Engineer: The target is the pilus assembly protein PilP from Rhodobacterales, possibly a single domain of it: MTQMNAGGTTPPNVASKATTRVPMSKNRPMVIGIFGPENDLTALVRLPGGKTTKVQRGERLTGKQVVRIDSEGLVLARGGREERLALP

The starting nanobody, numbered sequentially along its chain, is: QVQLQESGGGLVQPGGSLRLSCAASGRSLSTYTASWFRQAPGKEREFVAVAFRGIDPTFYADSVQGRFTVSRDDAKNTVYLQMNSLKPEDTAVYYCAINPRLSAVERGLYWGQGTQVTVSA

Co-folded model of the target and the binder:
């Protein structure tokens, strides 16, 4: 009968010297709402300065084009690179 | 199962007003996005208004902007749609809908049963 638990290993407690900065997420737009008809959705976006704006597919946001909006977020594109901004 | 019950519909003359109510049972609406849609005969259901949760800005379809106001009373677990300056084009079945997320997109909403609004001379 082998019901004995394995002997304990103590995880090393390593103090990290990395400067983990709080990510500057306030420096990128945040999707704060999505609404409208299924084929013509509008995304409500809070910009880094705190301004709120509405965008639809084909419009620009922070120098990038909004190429898709769905019930979960939106996709921005510039120079062949895409970036997804999801609802929180 | 949550139930949404719309009420307050009816027949009204052009220029008149109605207030629709959407009462929820089974759960609190305080943390949900609430919205109104409508469907006229022979047309697709269309977005009317949304009240997002949280900081809670409201938004409206262009066709109703300035005439309709969505609001909520969390103590009564009810969402309202105040409709002023009604036009025959506002004739439709009005539906309230909710979503735990910050989204009022027709697909993915939890729907009420609807209430008829008829605007006719």

Analyst: All structures and binding outcomes here are computed predictions, not measurements.

Engineer: What happens to binding when the nanobody carries F52V/S103L?

Analyst: Predicted binding deteriorates sharply. In the starting design, F52 in CDR2 lies against target strand residues G33, I34 and F35, while S103 in CDR3 grazes the target's I34, S71 and L87. The variant has no reliable placement. Valine may cover too little of the strand, or leucine may crowd the CDR3 site.

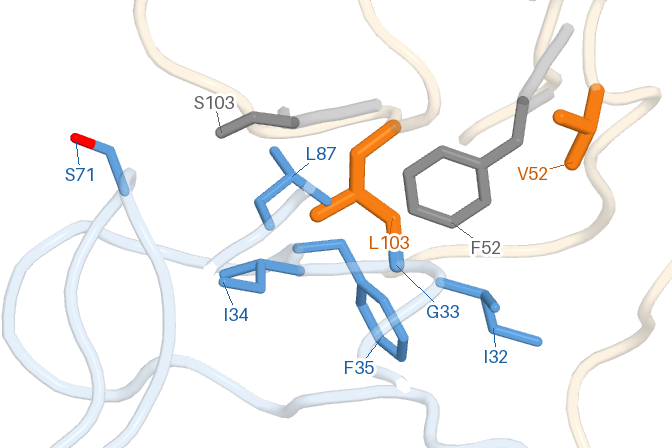
F52V/S103L near target I32 to F35, S71 and L87, with old side chains gray, new ones orange and target residues blue. Each close-up shows one of several predicted models, with close polar atoms joined by dashes; a bond that most other predictions lack is treated as absent in the text.

Engineer: Estimate whether V50E/F59E/A104S improves, impairs or maintains binding.

Analyst: It likely impairs it severely. V50 and F59 in CDR2 both touch target F35, with F59 also reaching L44 and K54. A104 in CDR3 forms a backbone hydrogen bond with target I34. No dependable complex emerges, plausibly because burying glutamates against a hydrophobic patch is costly.

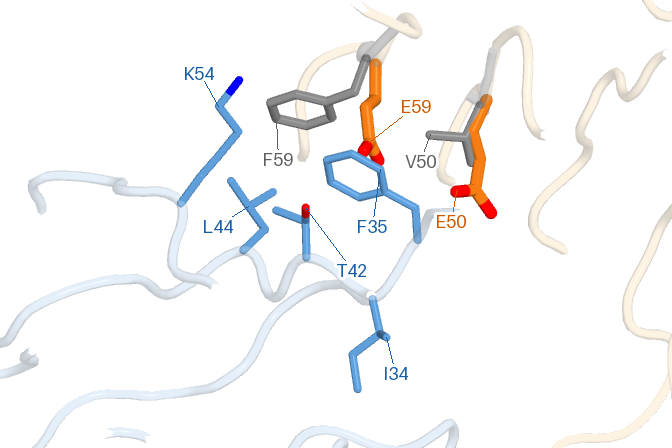
V50E/F59E near target F35, L44 and K54, with the variant laid onto the earlier pose.

Engineer: In the model, does F52I/E106Y tighten or loosen the complex?

Analyst: It loosens the modelled complex. I52 only brushes target I32 and L44, giving up the ring's hold on the strand. In CDR3, Y106 makes only faint contact around target E38, as the glutamate did. The binder also moves, losing its R101 salt bridge to target E72 and its V105 contact with target S71.

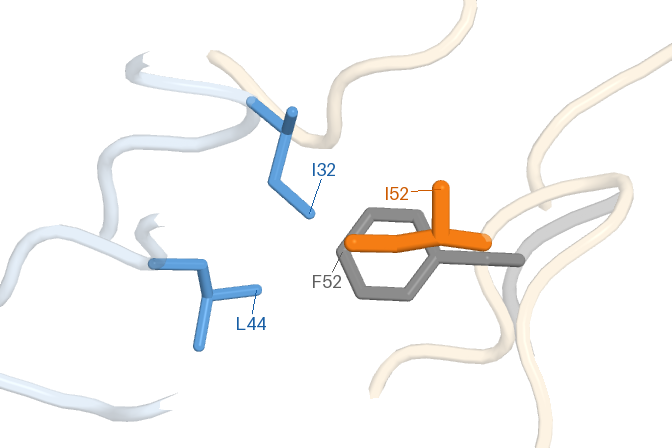
F52I near target I32 and L44, with the old binder laid onto the new pose.

Engineer: True or false: F52L/V105T would outperform the working design, still the starting one.

Analyst: False, it is predicted to underperform, and its docking is uncertain. Leucine removes the ring at 52, while threonine puts a hydroxyl where V105 in CDR3 rests against target L41 and S71. Either could weaken nonpolar packing.

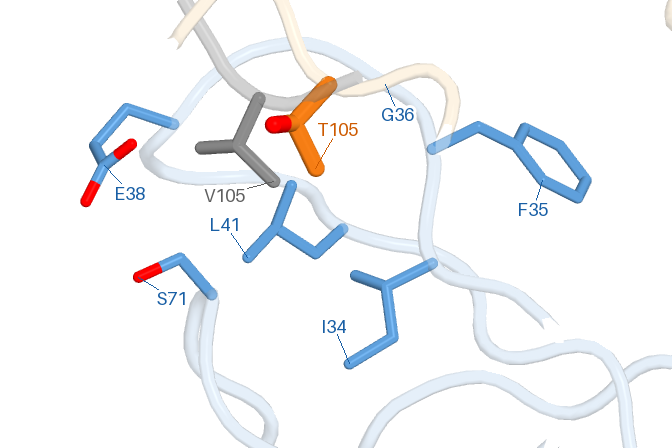
V105T near target I34, L41 and S71.

Engineer: How does binding respond to S28P/E106L?

Analyst: It probably improves, and this becomes the working design. Position 28 in CDR1 has no lasting target contact before or after. E106 skimmed target G36 and E38, and L106 skims only E38. Removing a negative charge beside that glutamate may relieve repulsion, though the proline could also contribute.

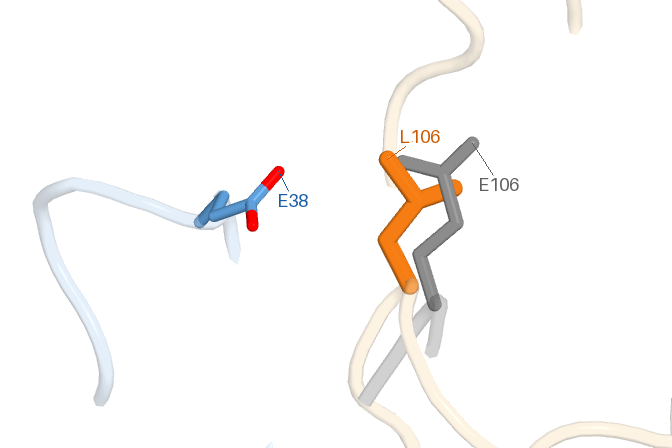
E106L beside target E38, with the old binder laid onto the new pose.

Engineer: What is your estimate for F52Y/G108R?

Analyst: It likely impairs binding greatly. Y52 keeps target G33 and hydrogen-bonds to the I34 backbone, but loses the packing against I34 and F35. The binder repositions. In CDR3, R107 settles against target E38, and R108, whose predecessor made no stable contact, meets target S71 and pairs with E72 as R101 lets go. The new polar contacts apparently fail to compensate.

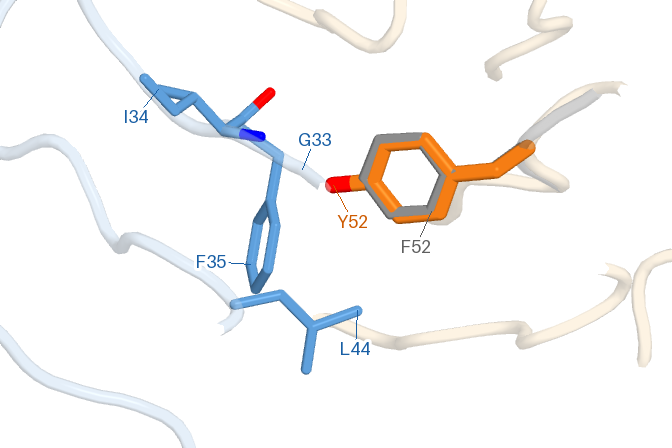
F52Y near target G33, I34 and F35, with the old binder laid onto the new pose.

Engineer: Does F59H/R101F/Y110W tighten or loosen the modelled complex?

Analyst: It loosens it greatly, leaving no trustworthy pose. Histidine is more polar than the F59 ring that met target F35, L44 and K54. Phenylalanine at 101 cannot reproduce arginine's bonds to target E72 and the L87 backbone. Y110 in CDR3 had no regular contact. The effects cannot be separated.

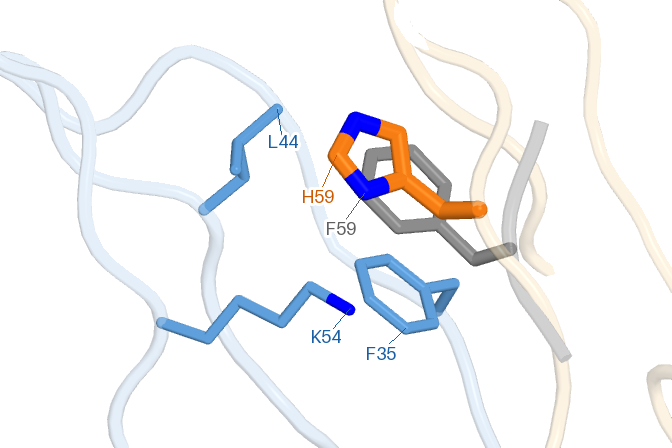
F59H near target F35, L44 and K54.

Engineer: True or false: R53T/P100D would beat the working design.

Analyst: False, its predicted binding is weaker. Neither 53 in CDR2 nor 100 in CDR3 holds the target in either form, yet the binder shifts and F52 loses target I34. Direct contacts don't explain this; altered loop shape might.

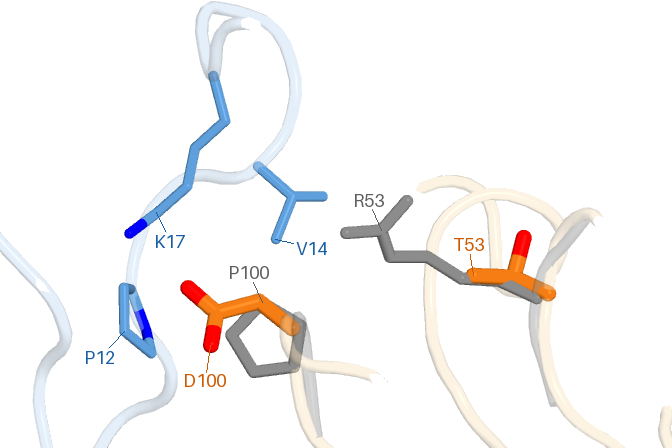
R53T/P100D with target P12, V14 and K17, and the old binder laid onto the new pose.

Engineer: What happens with S103D/A104I?

Analyst: Binding probably deteriorates badly, and the model cannot place the binder with confidence. In the working design, S103 hydrogen-bonds to the backbone of target S71, and A104 to that of I34. Such a close approach may leave little tolerance for a charge or a branched side chain.

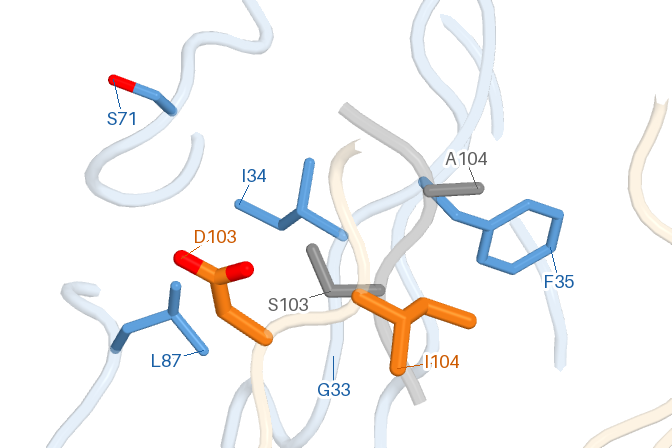
S103D/A104I near target I34, F35, S71 and L87.

Engineer: Would you expect L102N/L109A to improve, impair or maintain binding?

Analyst: It likely improves it, and both CDR3 replacements enter the working design. L102 leaned on target I32. N102 hydrogen-bonds to that residue's backbone instead and keeps the main-chain bond to target I34. The binder's I55 in CDR2 now meets target I32 and L44, and its A104 meets target F35. An amide seems well suited to an exposed strand edge, although A109, which like the leucine has no persistent contact, may help indirectly.

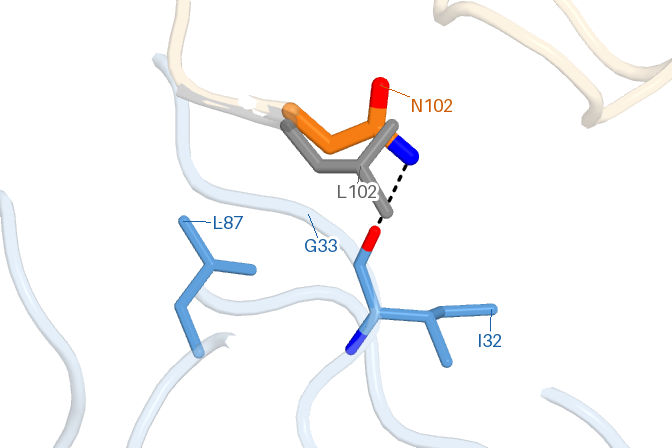
L102N near target I32, G33 and L87.

Engineer: Is the modelled complex tighter or looser with F52I/R101M/V105I?

Analyst: It is much looser. F52 spanned target G33 to F35 and L44, but I52 retains only L44. M101 merely grazes target L87, without arginine's polar bonds. I105 adds target F35 and S71 to its L41 contact, yet the binder's I55 loses target L44 and its S103 loses the bond to target S71. Extra contact at 105 does not rescue the combination.

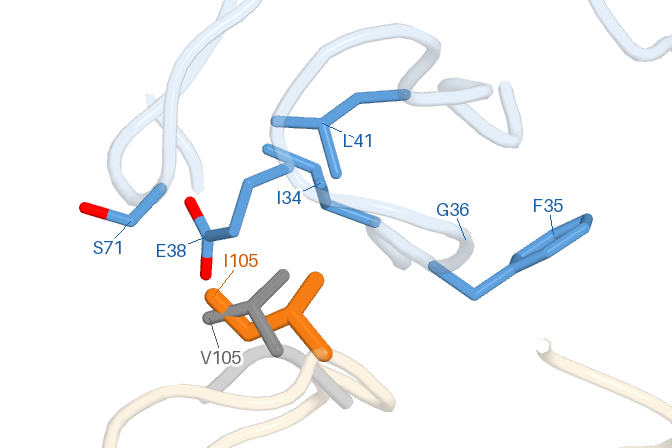
V105I near target F35, L41 and S71.

Engineer: True or false: R101Y/S103Q/R107Q would bind better than the working design.

Analyst: False, it is expected to bind less well. Y101 gives up target E72 and L87. Q103 keeps the bond to the target's S71 backbone and adds contact with L87, while position 107 stays marginal. The binder's L106 also loses its contact with target E38. The losses seem to outweigh the gain.

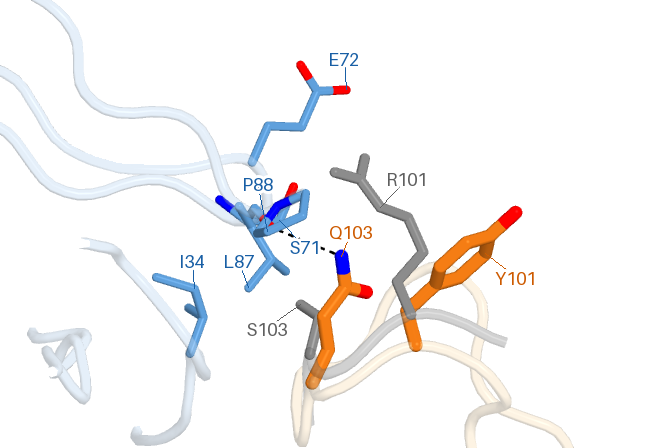
R101Y/S103Q near target S71, E72 and L87.

Engineer: What becomes of binding with F52L/R101Y/S103N?

Analyst: It probably deteriorates steeply. L52 touches only target I32, and Y101 again has no lasting partner. N103 preserves the bond to target S71 and reaches I34. However, the binder's I55 comes off target I32 and L44, and its A104 off target F35, suggesting a wider loss of hydrophobic fit.

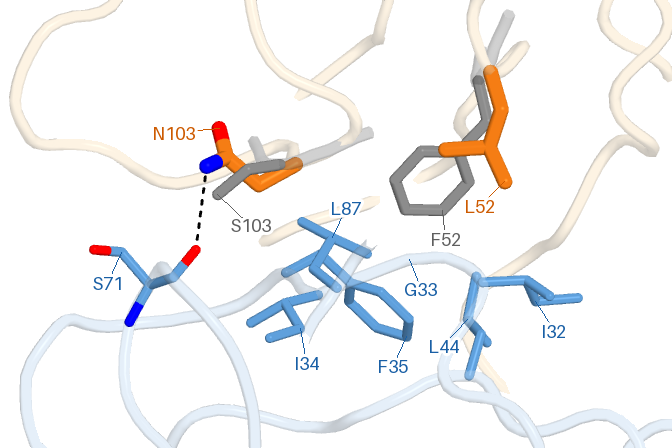
F52L/S103N near target I32 to F35, L44 and S71.

Engineer: Estimate the effect of F59L/A104V.

Analyst: It likely impairs binding heavily, with no credible docked arrangement. Both original residues touch target F35, and both replacements remain hydrophobic, so shape may be the issue. Leucine lacks the flat ring, and valine adds bulk beside the backbone bond to target I34.

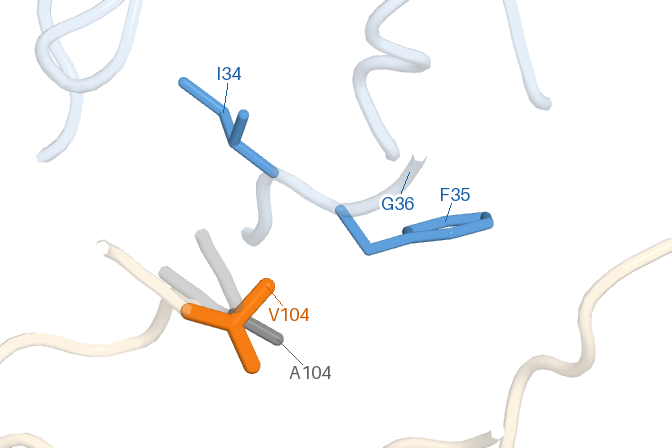
A104V near target I34, F35 and G36, with the variant laid onto the earlier pose.

Engineer: In the model, does F59I/S103E tighten or loosen the complex?

Analyst: It loosens the modelled complex considerably. I59 keeps target F35 and K54 but not L44. E103 rests against target S71 and L87 without serine's hydrogen bond. New contacts link binder D56, P57 and A104 to target R46, L44 and G36 respectively. Meanwhile binder V50, F52 and I55 lose target F35, I34 and I32, and that central packing appears to matter more.

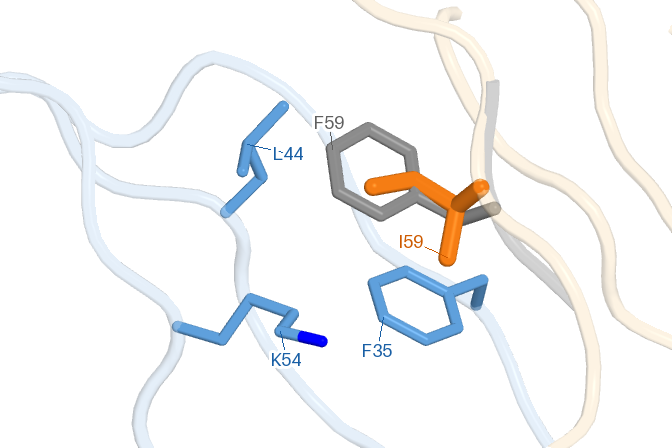
F59I near target F35, L44 and K54.

Engineer: True or false: R101M/A104Y/R107A would outperform the working design.

Analyst: False, it is predicted to fall far short. Y104 reaches target F35, G36, E38 and L41 and bonds to the G36 and E38 backbones, but the main-chain bond to I34 disappears. The binder's V105 also leaves target L41. M101 makes only glancing contacts, and A107 loses arginine's faint ones. The tyrosine may pry CDR3 from the strand.

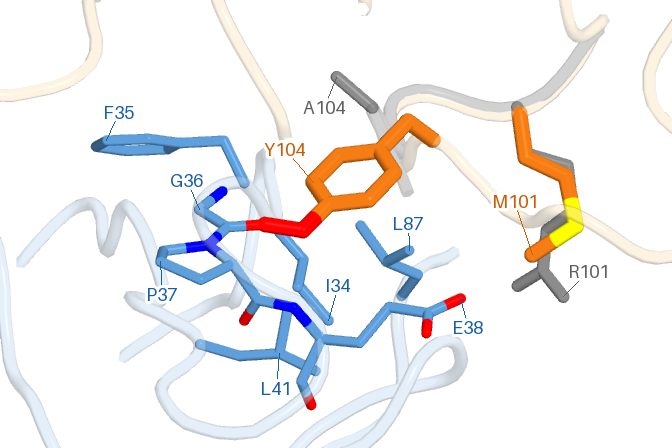
R101M/A104Y near target I34 to E38, L41 and L87.

Engineer: What happens to binding with D56P/P57K/R101L?

Analyst: It probably improves, and all of these join the working design. Positions 56 and 57 in CDR2 have no sustained target contact before or after. L101 gives up the salt bridge to target E72 and the bond to the L87 backbone, and only lightly touches S71, E72, L87 and P88. The contacts don't explain the gain, which might come from CDR2 shape or charge. The salt bridge is dispensable in this combination.

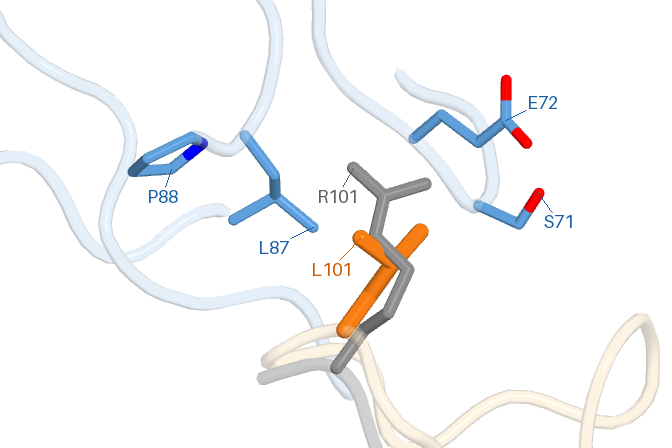
R101L near target S71, E72, L87 and P88.

Engineer: Estimate whether L101R/N102G/L106E improves, impairs or maintains binding.

Analyst: It likely impairs it substantially. R101 regains target E72, and the binder's K57 meets target L44. G102 keeps the main-chain bond to target I34 but loses asparagine's bond to I32, and binder I55 releases target I32 and L44. E106 puts a like charge near target E38, where leucine had been nestling. The restored salt bridge apparently cannot offset these changes.

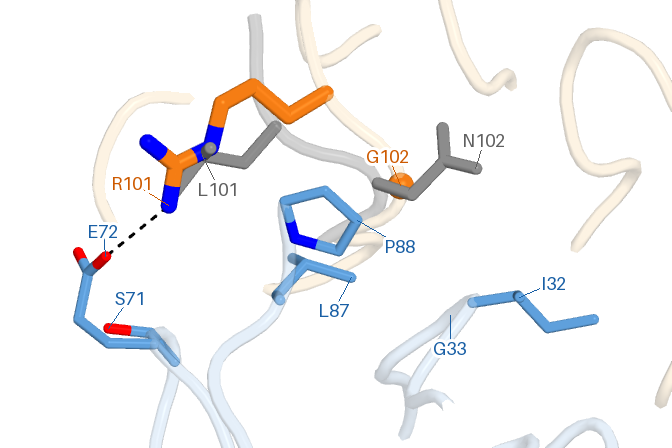
L101R/N102G near target I32, G33, E72 and L87.

Engineer: Does F52Q/V105I tighten or loosen the complex in the model?

Analyst: It loosens the modelled complex greatly, and no convincing pose remains. Glutamine puts a flexible polar group where F52 covered target G33 to F35 and L44. Isoleucine enlarges the side chain against target L41 and S71. The lost ring is a plausible cause, but is not isolated.

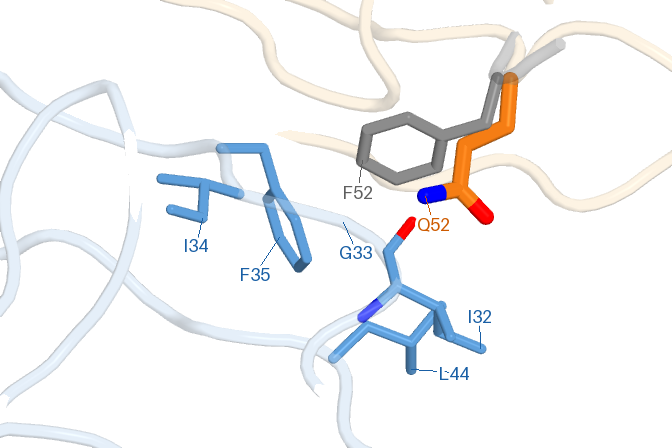
F52Q near target I32 to F35 and L44, with the variant laid onto the earlier pose.

Engineer: Which design comes out best overall?

Analyst: The one carrying S28P/D56P/P57K/R101L/L102N/E106L/L109A. It is predicted to bind far better than the start, with a confidently modelled interface. Its sequence is: QVQLQESGGGLVQPGGSLRLSCAASGRPLSTYTASWFRQAPGKEREFVAVAFRGIPKTFYADSVQGRFTVSRDDAKNTVYLQMNSLKPEDTAVYYCAINPLNSAVLRGAYWGQGTQVTVSA

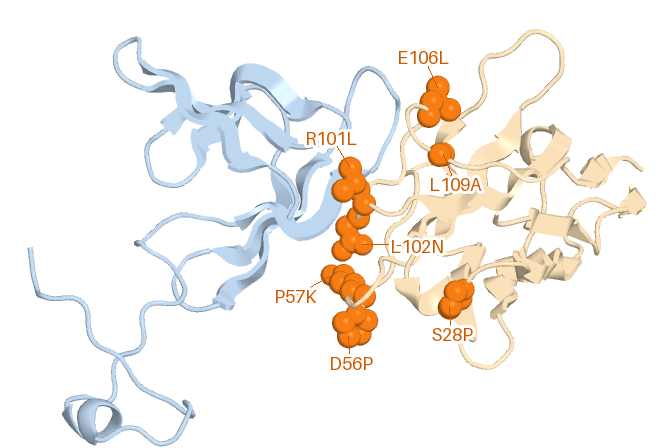
The final complex, with the target pale blue, the binder pale orange and side chains that differ from the start as orange spheres.

Engineer: What does this target want from a binder?

Analyst: The predictions favor hydrophobic cover over the target's I32 to F35 strand and nearby L44, supplied by framework F47 and by V50, F52, I55 and F59 in CDR2. Phenylalanine is preferred at 52 and 59, where every variant with a replacement fares worse, even with another hydrophobic residue.

In CDR3, they favor main-chain bonds from binder positions 102 and 104 to target I34. That goes with asparagine at 102 for the target's I32 backbone, serine at 103 for its S71 backbone, and a small alanine at 104. Valine at 105 suits target L41 and S71, and uncharged leucine at 106 suits the neighborhood of target E38.

They disfavor acidic residues against the hydrophobic patch or beside target E38, extra bulk at 103 to 105, and peripheral salt bridges gained at the expense of strand packing. Since replacements always come in groups, each single-position preference remains an inference.